# Shaping a nanobody against a Paenibacillus DUF1722 protein

The target, a DUF1722 domain-containing protein from Paenibacillus: MNQAPQAIPSHLINDRYWKGTLHLFLNHGKLSRFLTDDFIDLQSARIAGDKLKRISAPWSQSEKFLLNLALHLFNERHKVNLSDMDYLDPHNKALAFEALRLRFG

The starting nanobody: EVQLLESGGGEVQPGGSLRLSCAASGFTISIFVMSWYRQAPGKQREWVSTIYVLGNTDYAESVKGRFTISRDNAKNTLYLQMSSLRAEDTAVYYCAAVGVDYSQSKLLHYWGQGTLVTVKP

Predicted starting complex, target first:
């Protein structure tokens, strides 16, 4: 009954915190594979970020950046280096910009 | 009630073409990640293709250049255009959907019951 969200109150689940992050998960091939209850729990406002980072160890630089961006937009403790946007092709760069707009715009 | 109903399967000669359809009801496909999977007899289900919410697409290496995923949002229907079919493409093909219900704070996962494609030797 008294289960509070980890980083975002439940009334903000439809808010820009989720929309930026889920935009990336809904539109990127590697990330979309983790749209499951094992990794994303909207009711408790949790994302299994440490587990995803471990799984992502062999991913490309662009894939790792987009994961890190998705995690950062939800929970600022996950760090990103914006210079790594140079690894993105035009499609993935547009995804990153739209995620930033949904989160901060 | 949510349903995904596949159709268009059948028998075809090698090198032939088929178009699969997946009619969705109870939800709007344009805001879901829509995918095709297939399962050959005695094998595990394997991913074939995905069309994402923004309309970009992705394909398994074994079908690139031969299969095209598309959707018609007005008809709420997902398609798989298959060409240059091979015996190894014989399988039951499944439509799948993943989306977010923001109002209920949950992920939504839907599966169809499948349509059989047989490529004759």
């Amino acid at each position: 009954m008294n289960q509070a969200p980890q980083a975002i109150p439940s009334h903000l689940i439809n808010d820009r915190y989720w929309k930026g992050t889920l935009h990336l998960f809904l539109n990127h091939g590697k990330l979309s594979r983790f749209l499951t209850d094992d990794f994303i729990d909207l009711q408790s406002a949790r994302i299994a970020g440490d587990k995803l980072k471990r799984i992502s160890a062999p991913w490309s630089q662009s894939e790792k950046f987009l994961l890190n961006l998705a995690l950062h937009l939800f929970n600022e403790r996950h760090k990103v280096n914006l210079s790594d946007m140079d690894y993105l092709d035009p499609h993935n760069k547009a995804l990153a910009f739209e995620a930033l707009r949904l989160r901060f715009g | 009630e949510v349903q995904l109903l596949e159709s268009g399967g059948g028998e075809v000669q090698p090198g032939g073409s088929l178009r699969l359809s997946c009619a969705a009801s109870g939800f709007t496909i344009s805001i879901f990640v829509m995918s095709w999977y297939r399962q050959a007899p005695g094998k595990q289900r394997e991913w074939v293709s995905t069309i994402y919410v923004l309309g970009n697409t992705d394909y398994a290496e074994s079908v690139k250049g031969r299969f095209t995923i598309s959707r018609d949002n007005a008809k709420n229907t997902l398609y798989l255009q298959m060409s240059s079919l091979r015996a190894e493409d014989t399988a039951v093909y499944y439509c799948a959907a993943v989306g977010v219900d923001y109002s209920q704070s949950k992920l939504l996962h839907y599966w169809g019951q499948g349509t059989l494609v047989t490529v004759k030797p």

At the outset, the nanobody's CDR1 and CDR2 loops meet the target around helical Leu26 and Asn27, with CDR2 also reaching His28, Gly29 and His91. CDR3 covers the target's helical Leu22 and its loop residues Leu35, Thr36, Leu42 and Gln43. Numbering is sequential along each chain and follows no antibody scheme.

All structures and binding effects here are computed, not measured. Each design mutates the incumbent, the best nanobody so far, and is compared with it.

## The CDR3 loop and its CDR2 neighbours

What does lysine in place of Ser103 do in CDR3?

Result: The design ranks worse. Neither residue holds a lasting contact with the target, but elsewhere binder Asn56 and Ser105 lose hydrogen bonds to the target backbone, and binder Leu107 leaves target Leu42. The cost appears indirect.

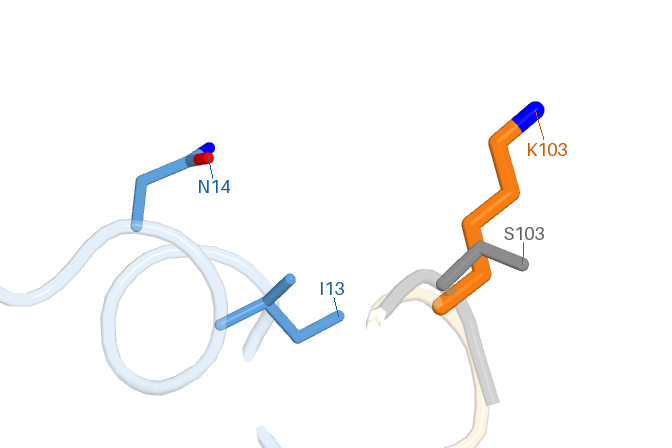
Lysine (orange) in place of Ser103 (gray), with target Ile13 and Asn14 in blue. Here and below, any dashes link polar atoms that lie close in one sampled model; the description keeps to bonds found in a majority of the models.

How does serine in place of Tyr102 fare?

Result: Predicted affinity is far lower, and no reliable binding arrangement emerges. This CDR3 tyrosine rests against target Leu22, so removing its ring plausibly takes away hydrophobic support that the starting nanobody needs.

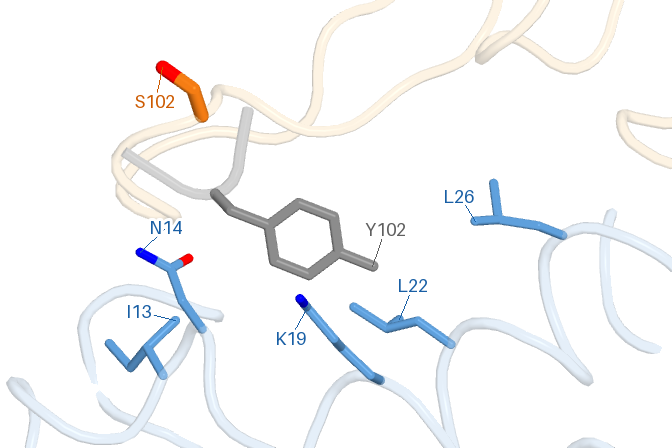
Serine in place of Tyr102, overlaid on the incumbent's pose near target Leu22 and Leu26.

What about glutamine in place of Asn56, with tyrosine in place of His109?

Result: The pair ranks far worse. In CDR2, Asn56 hydrogen-bonds to target His91 and the Asn27 backbone. In CDR3, His109 bonds to the backbone of target Leu35 and lies against Thr36. The mutant cannot be placed with confidence, and neither mutation can be blamed alone.

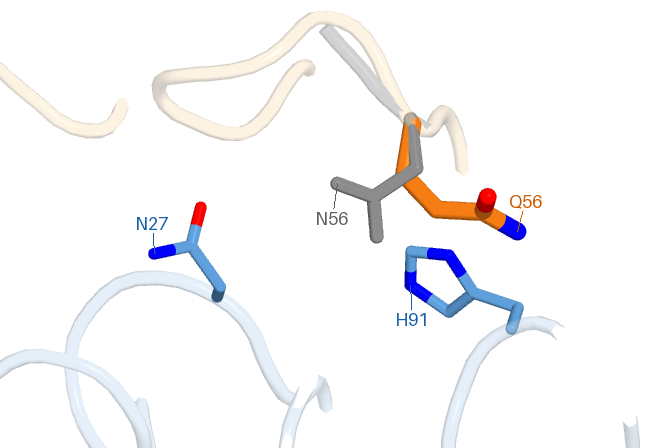
Glutamine in place of Asn56, overlaid on the incumbent's pose beside target Asn27 and His91.

What follows from alanine in place of Leu54 and glutamate in place of Tyr102?

Result: This is expected to be a far weaker binder, with an uncertain pose. CDR2's Leu54 touches target His23 and Asn27, while Tyr102 covers target Leu22. Lost packing or a charge beside that leucine could be responsible, but the effects are not separated.

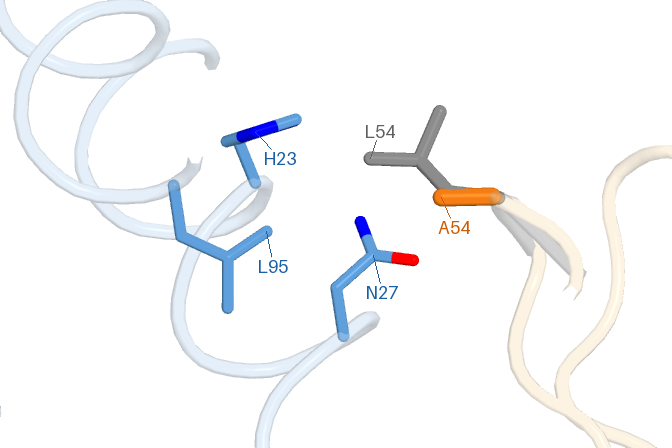
Alanine in place of Leu54, superimposed on the incumbent's pose with target His23, Asn27 and Leu95.

How does valine in place of His109 compare?

Result: It ranks far worse and yields no dependable model of the complex. Valine's side chain cannot reproduce the histidine's hydrogen bond to the backbone of target Leu35, and may be too short to reach Thr36.

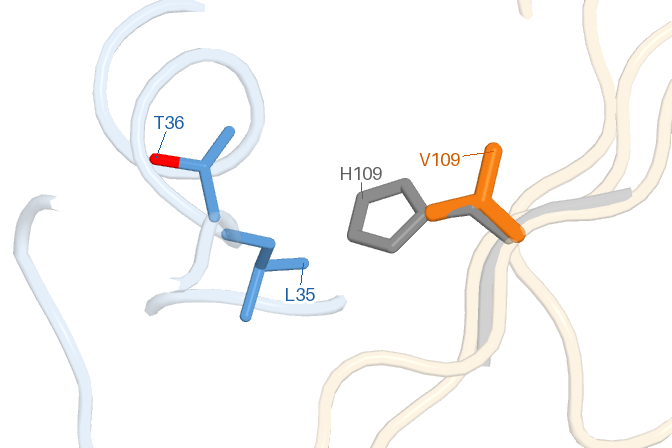
Valine in place of His109, overlaid on the incumbent's pose near target Leu35 and Thr36.

What happens with glycine in place of Ser105?

Result: Predicted affinity is much lower, and the starting nanobody remains the incumbent. Ser105 lies against target Leu42 and Gln43, bonding backbone to backbone with the latter. Glycine could make that bond in principle, so its poorly defined pose may reflect a floppier CDR3 or lost packing.

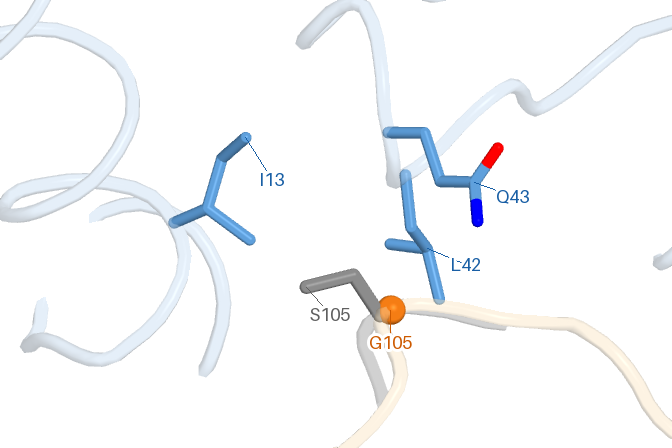
Glycine in place of Ser105, with target Ile13, Leu42 and Gln43.

## Around target Leu22, Leu26 and Asn27

What comes of asparagine in place of Tyr52 together with serine in place of Tyr102?

Result: The design ranks better and becomes the incumbent, carrying both mutations forward. In CDR2, Tyr52 lies across target Asn27, His28 and Gly29. The smaller Asn52 hydrogen-bonds to target Ser32 and the backbone of Asn27 and His28, work well suited to an amide that both donates and accepts. Ser102 trades the tyrosine's contact with target Leu22 for bonds to the Gln6 backbone.

The nanobody also shifts. CDR1's Ile31 and Phe32 meet the target's N-terminal stretch around Ala7, while Ser105 gives up its packing against target Leu42 and Gln43. Since Ser102 alone ranks far worse, Asn52 appears to make it workable, although Asn52 is never tested alone.

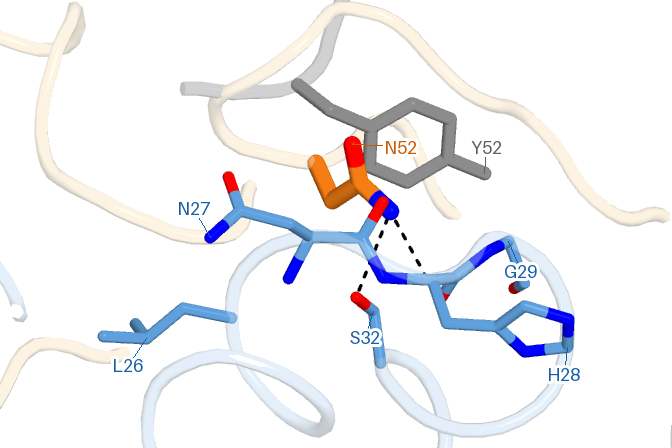
Asparagine in place of Tyr52, among target Leu26, Asn27, His28, Gly29 and Ser32.

What does glutamine in place of Ser102 bring?

Result: A far weaker binder is expected, and its placement is unresolved. Ser102 sits close against the backbone of target Gln6, where a longer side chain may not fit or offer the same bonding geometry.

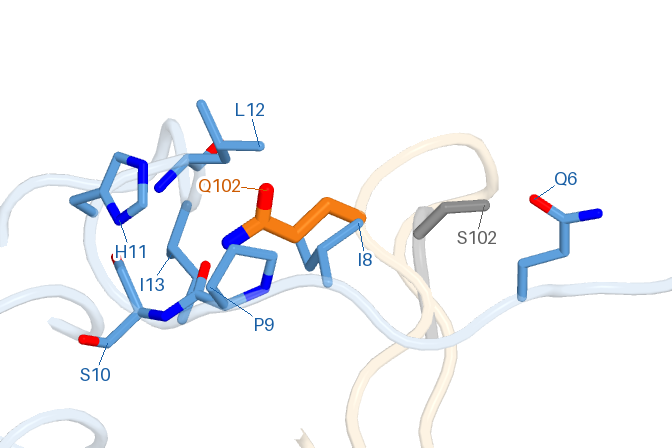
Glutamine in place of Ser102, overlaid on the incumbent's pose near target Gln6, Ile8 and Pro9.

How does isoleucine in place of Val53 fare in CDR2?

Result: It ranks far worse. Both residues touch target Leu26, but isoleucine loses valine's backbone hydrogen bond to it. Binder Ile31 also parts from target Ile8, and binder Leu108 from target Gln6. The extra carbon may wedge the backbones apart.

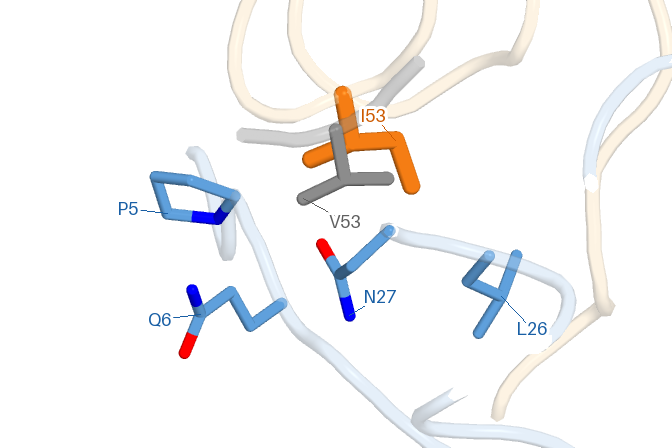
Isoleucine in place of Val53, with target Pro5, Gln6, Leu26 and Asn27.

What is the effect of serine in place of Asn56?

Result: Predicted affinity is higher, and Ser56 is kept. The asparagine's hydrogen bonds to target Asn27 and His91 disappear, and serine only grazes those residues and Gly29. Meanwhile, binder Gln104 gains a bond to target Asn14. The local contacts do not explain the gain, though a smaller residue may let the nanobody settle more easily.

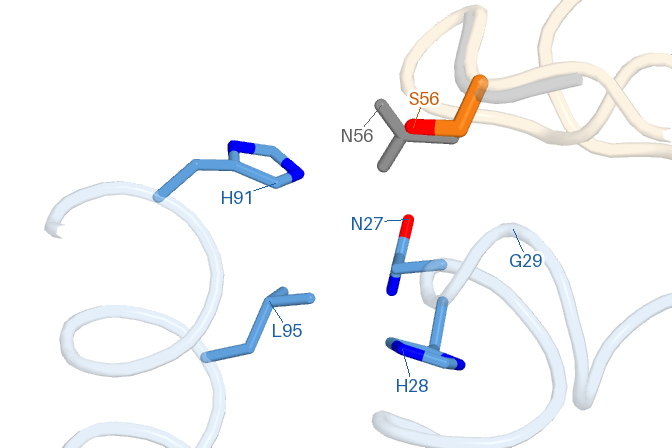
Serine in place of Asn56, near target Asn27, Gly29 and His91.

What does alanine in place of Leu54 do as a single mutation?

Result: This design ranks better and takes over as incumbent. Alanine still touches target Asn27 and adds a hydrogen bond to it through its own backbone. Binder Ser56 now bonds to target His91, although Gln104 loses its bond to target Asn14. Less bulk probably lets CDR2 approach more closely. The earlier design containing Ala54 also had Glu102 and a different parent, so it said little about alanine itself.

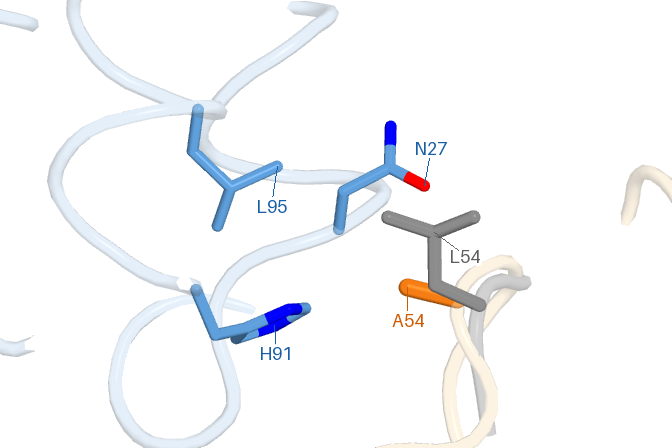
Alanine in place of Leu54, with target Asn27, His91 and Leu95.

And glycine in place of Val53?

Result: Predicted affinity is far lower. Valine nestles against target Leu26 and Asn27, whereas glycine scarcely reaches Leu26 and loses the backbone bond. The nanobody moves, gaining CDR3 contacts with target Leu26 and Leu42 but losing CDR1's hold on Ala7 and Ile8. Taken with isoleucine, this suggests a space closely matched to valine.

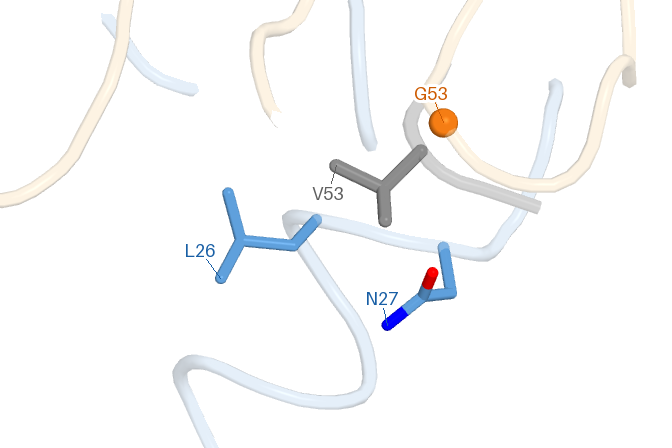
Glycine in place of Val53, beside target Leu26 and Asn27.

## Target His91 and the wider site

How does histidine in place of Ser56 compare?

Result: It is expected to be a weaker binder. Histidine keeps the hydrogen bond to target His91 and adds packing against it, so the contacts do not account for the drop. As with asparagine, the larger residue ranks below serine.

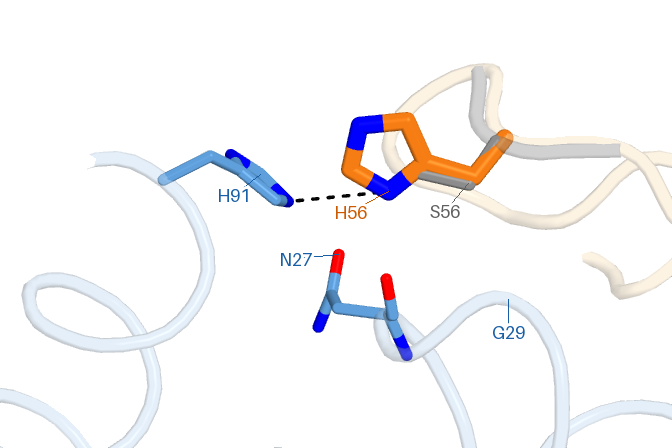
Histidine in place of Ser56, with target Asn27, Gly29 and His91.

What happens with glycine in place of Ser56 and proline in place of Ser105?

Result: The combination ranks worse. Gly56 loses touch with target His91, while Pro105 keeps the backbone bond to target Gln43 and rests against it and Leu42. The pose changes, moving binder Ile31 toward target Pro5 and Gln6 and breaking binder Val100's backbone bond to target Ile8. Either mutation, or both, could be the cause.

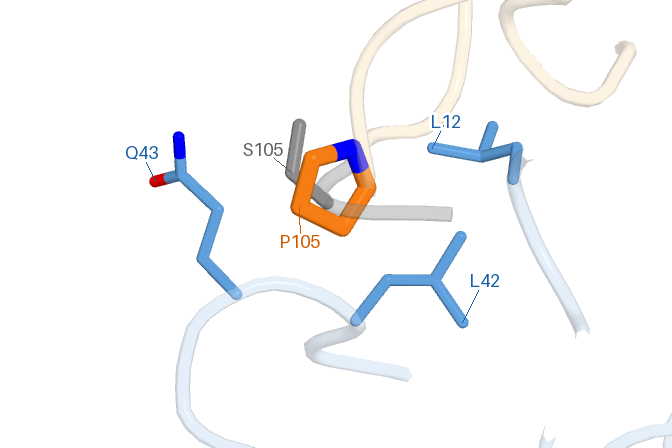
Proline in place of Ser105, near target Leu12, Leu42 and Gln43.

What about histidine in place of Ser105?

Result: The ranking is about the same, so the incumbent stays. The backbone bond to target Gln43 persists, and binder Val100 picks up a contact with target Ile13. In this pose, position 105 seems to work mainly through its backbone.

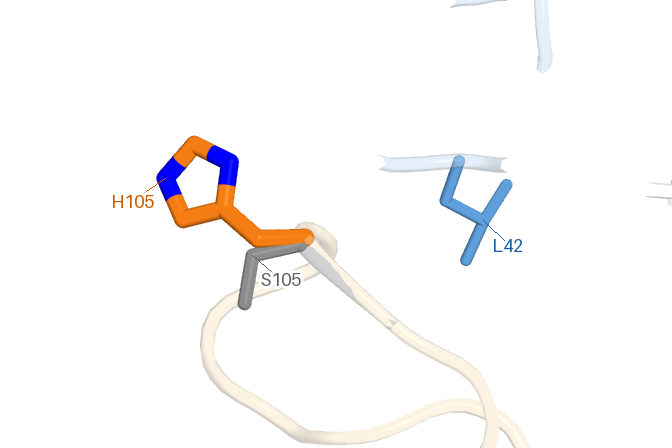
Histidine in place of Ser105, beside target Leu42.

How do tryptophan in place of Ile31 and glutamate in place of Val53 fare together?

Result: They rank far worse, with no trustworthy pose. Ile31 fits against target Ala7, Ile8 and Pro9, and Val53 against target Leu26 and Asn27. A bulky ring could crowd the first patch and a charge could be costly to bury in the second, but their shares are unknown.

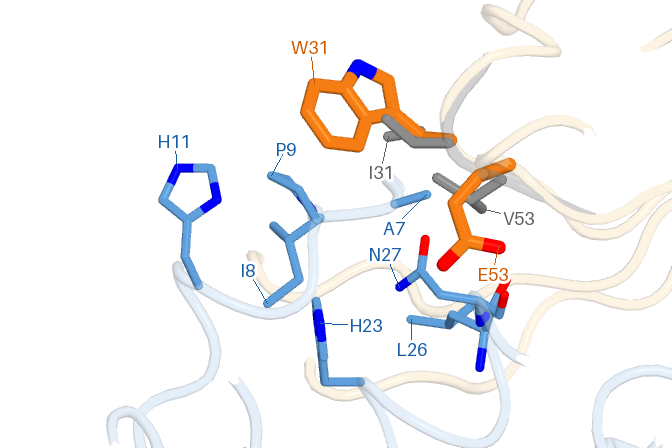
Tryptophan in place of Ile31 and glutamate in place of Val53, overlaid on the incumbent's pose near target Ala7, Ile8, Pro9, Leu26 and Asn27.

What does tyrosine in place of His109 do by itself?

Result: Predicted affinity is essentially unchanged, and histidine is retained. In the incumbent, His109 touches and hydrogen-bonds to target Asp37. Tyrosine does likewise, also reaching Thr36 and the Asp37 backbone, while binder Ser56 loses its bond to target His91. Either polar ring appears to serve.

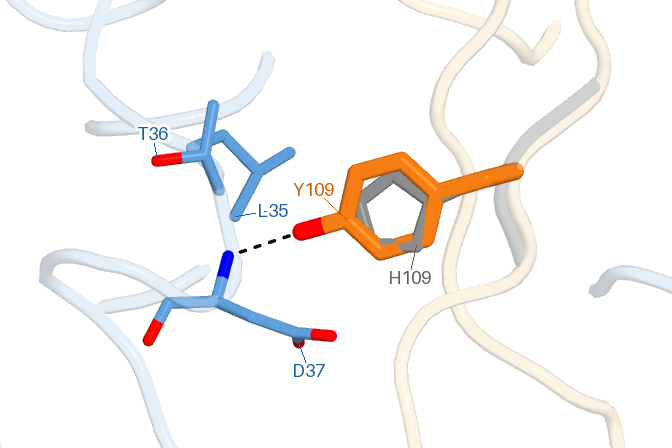
Tyrosine in place of His109, with target Leu35, Thr36 and Asp37.

## The whole interface

The best design carries Asn52, Ala54, Ser56 and Ser102. It ranks far better than the start, and its interface is predicted with confidence.

Its sequence: EVQLLESGGGEVQPGGSLRLSCAASGFTISIFVMSWYRQAPGKQREWVSTINVAGSTDYAESVKGRFTISRDNAKNTLYLQMSSLRAEDTAVYYCAAVGVDSSQSKLLHYWGQGTLVTVKP

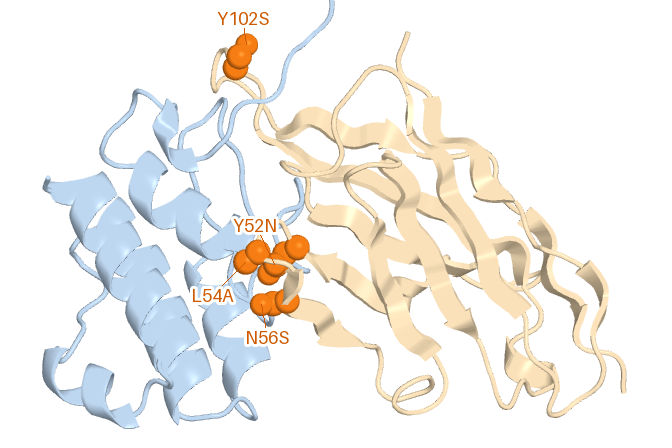
The final complex, with the target pale blue, the nanobody pale orange and side chains that differ from the start as orange spheres.

What does this target want from a binder?

The predictions favor a compact CDR2 around target Leu26 and Asn27: a hydrogen-bonding asparagine at 52, valine at 53, a small alanine at 54 and serine at 56 facing target His91. Nearby, binder Asp58 forms a salt bridge with target Lys30, though no design tests it.

They also favor engaging the target's N-terminal stretch. Serine at 102, paired with Asn52, bonds to the backbone of target Gln6, and binder Val100 to that of Ile8. The binder's hydrophobic Ile31, Phe32 and Leu108 lie along the same stretch, while its Val98 and Leu107 cover target Leu35. Position 109 suits a hydrogen-bonding ring facing target Asp37, and position 105 accepts serine or histidine.

The computed rankings argue against enlarging or shrinking Val53, and against glutamine at 102 or histidine at 56. In the starting nanobody they also disfavor lysine at 103, glycine at 105, valine at 109 and serine at 102 on its own. Overall, they reward small side chains that appear to let the backbones meet, more consistently than they reward added contacts.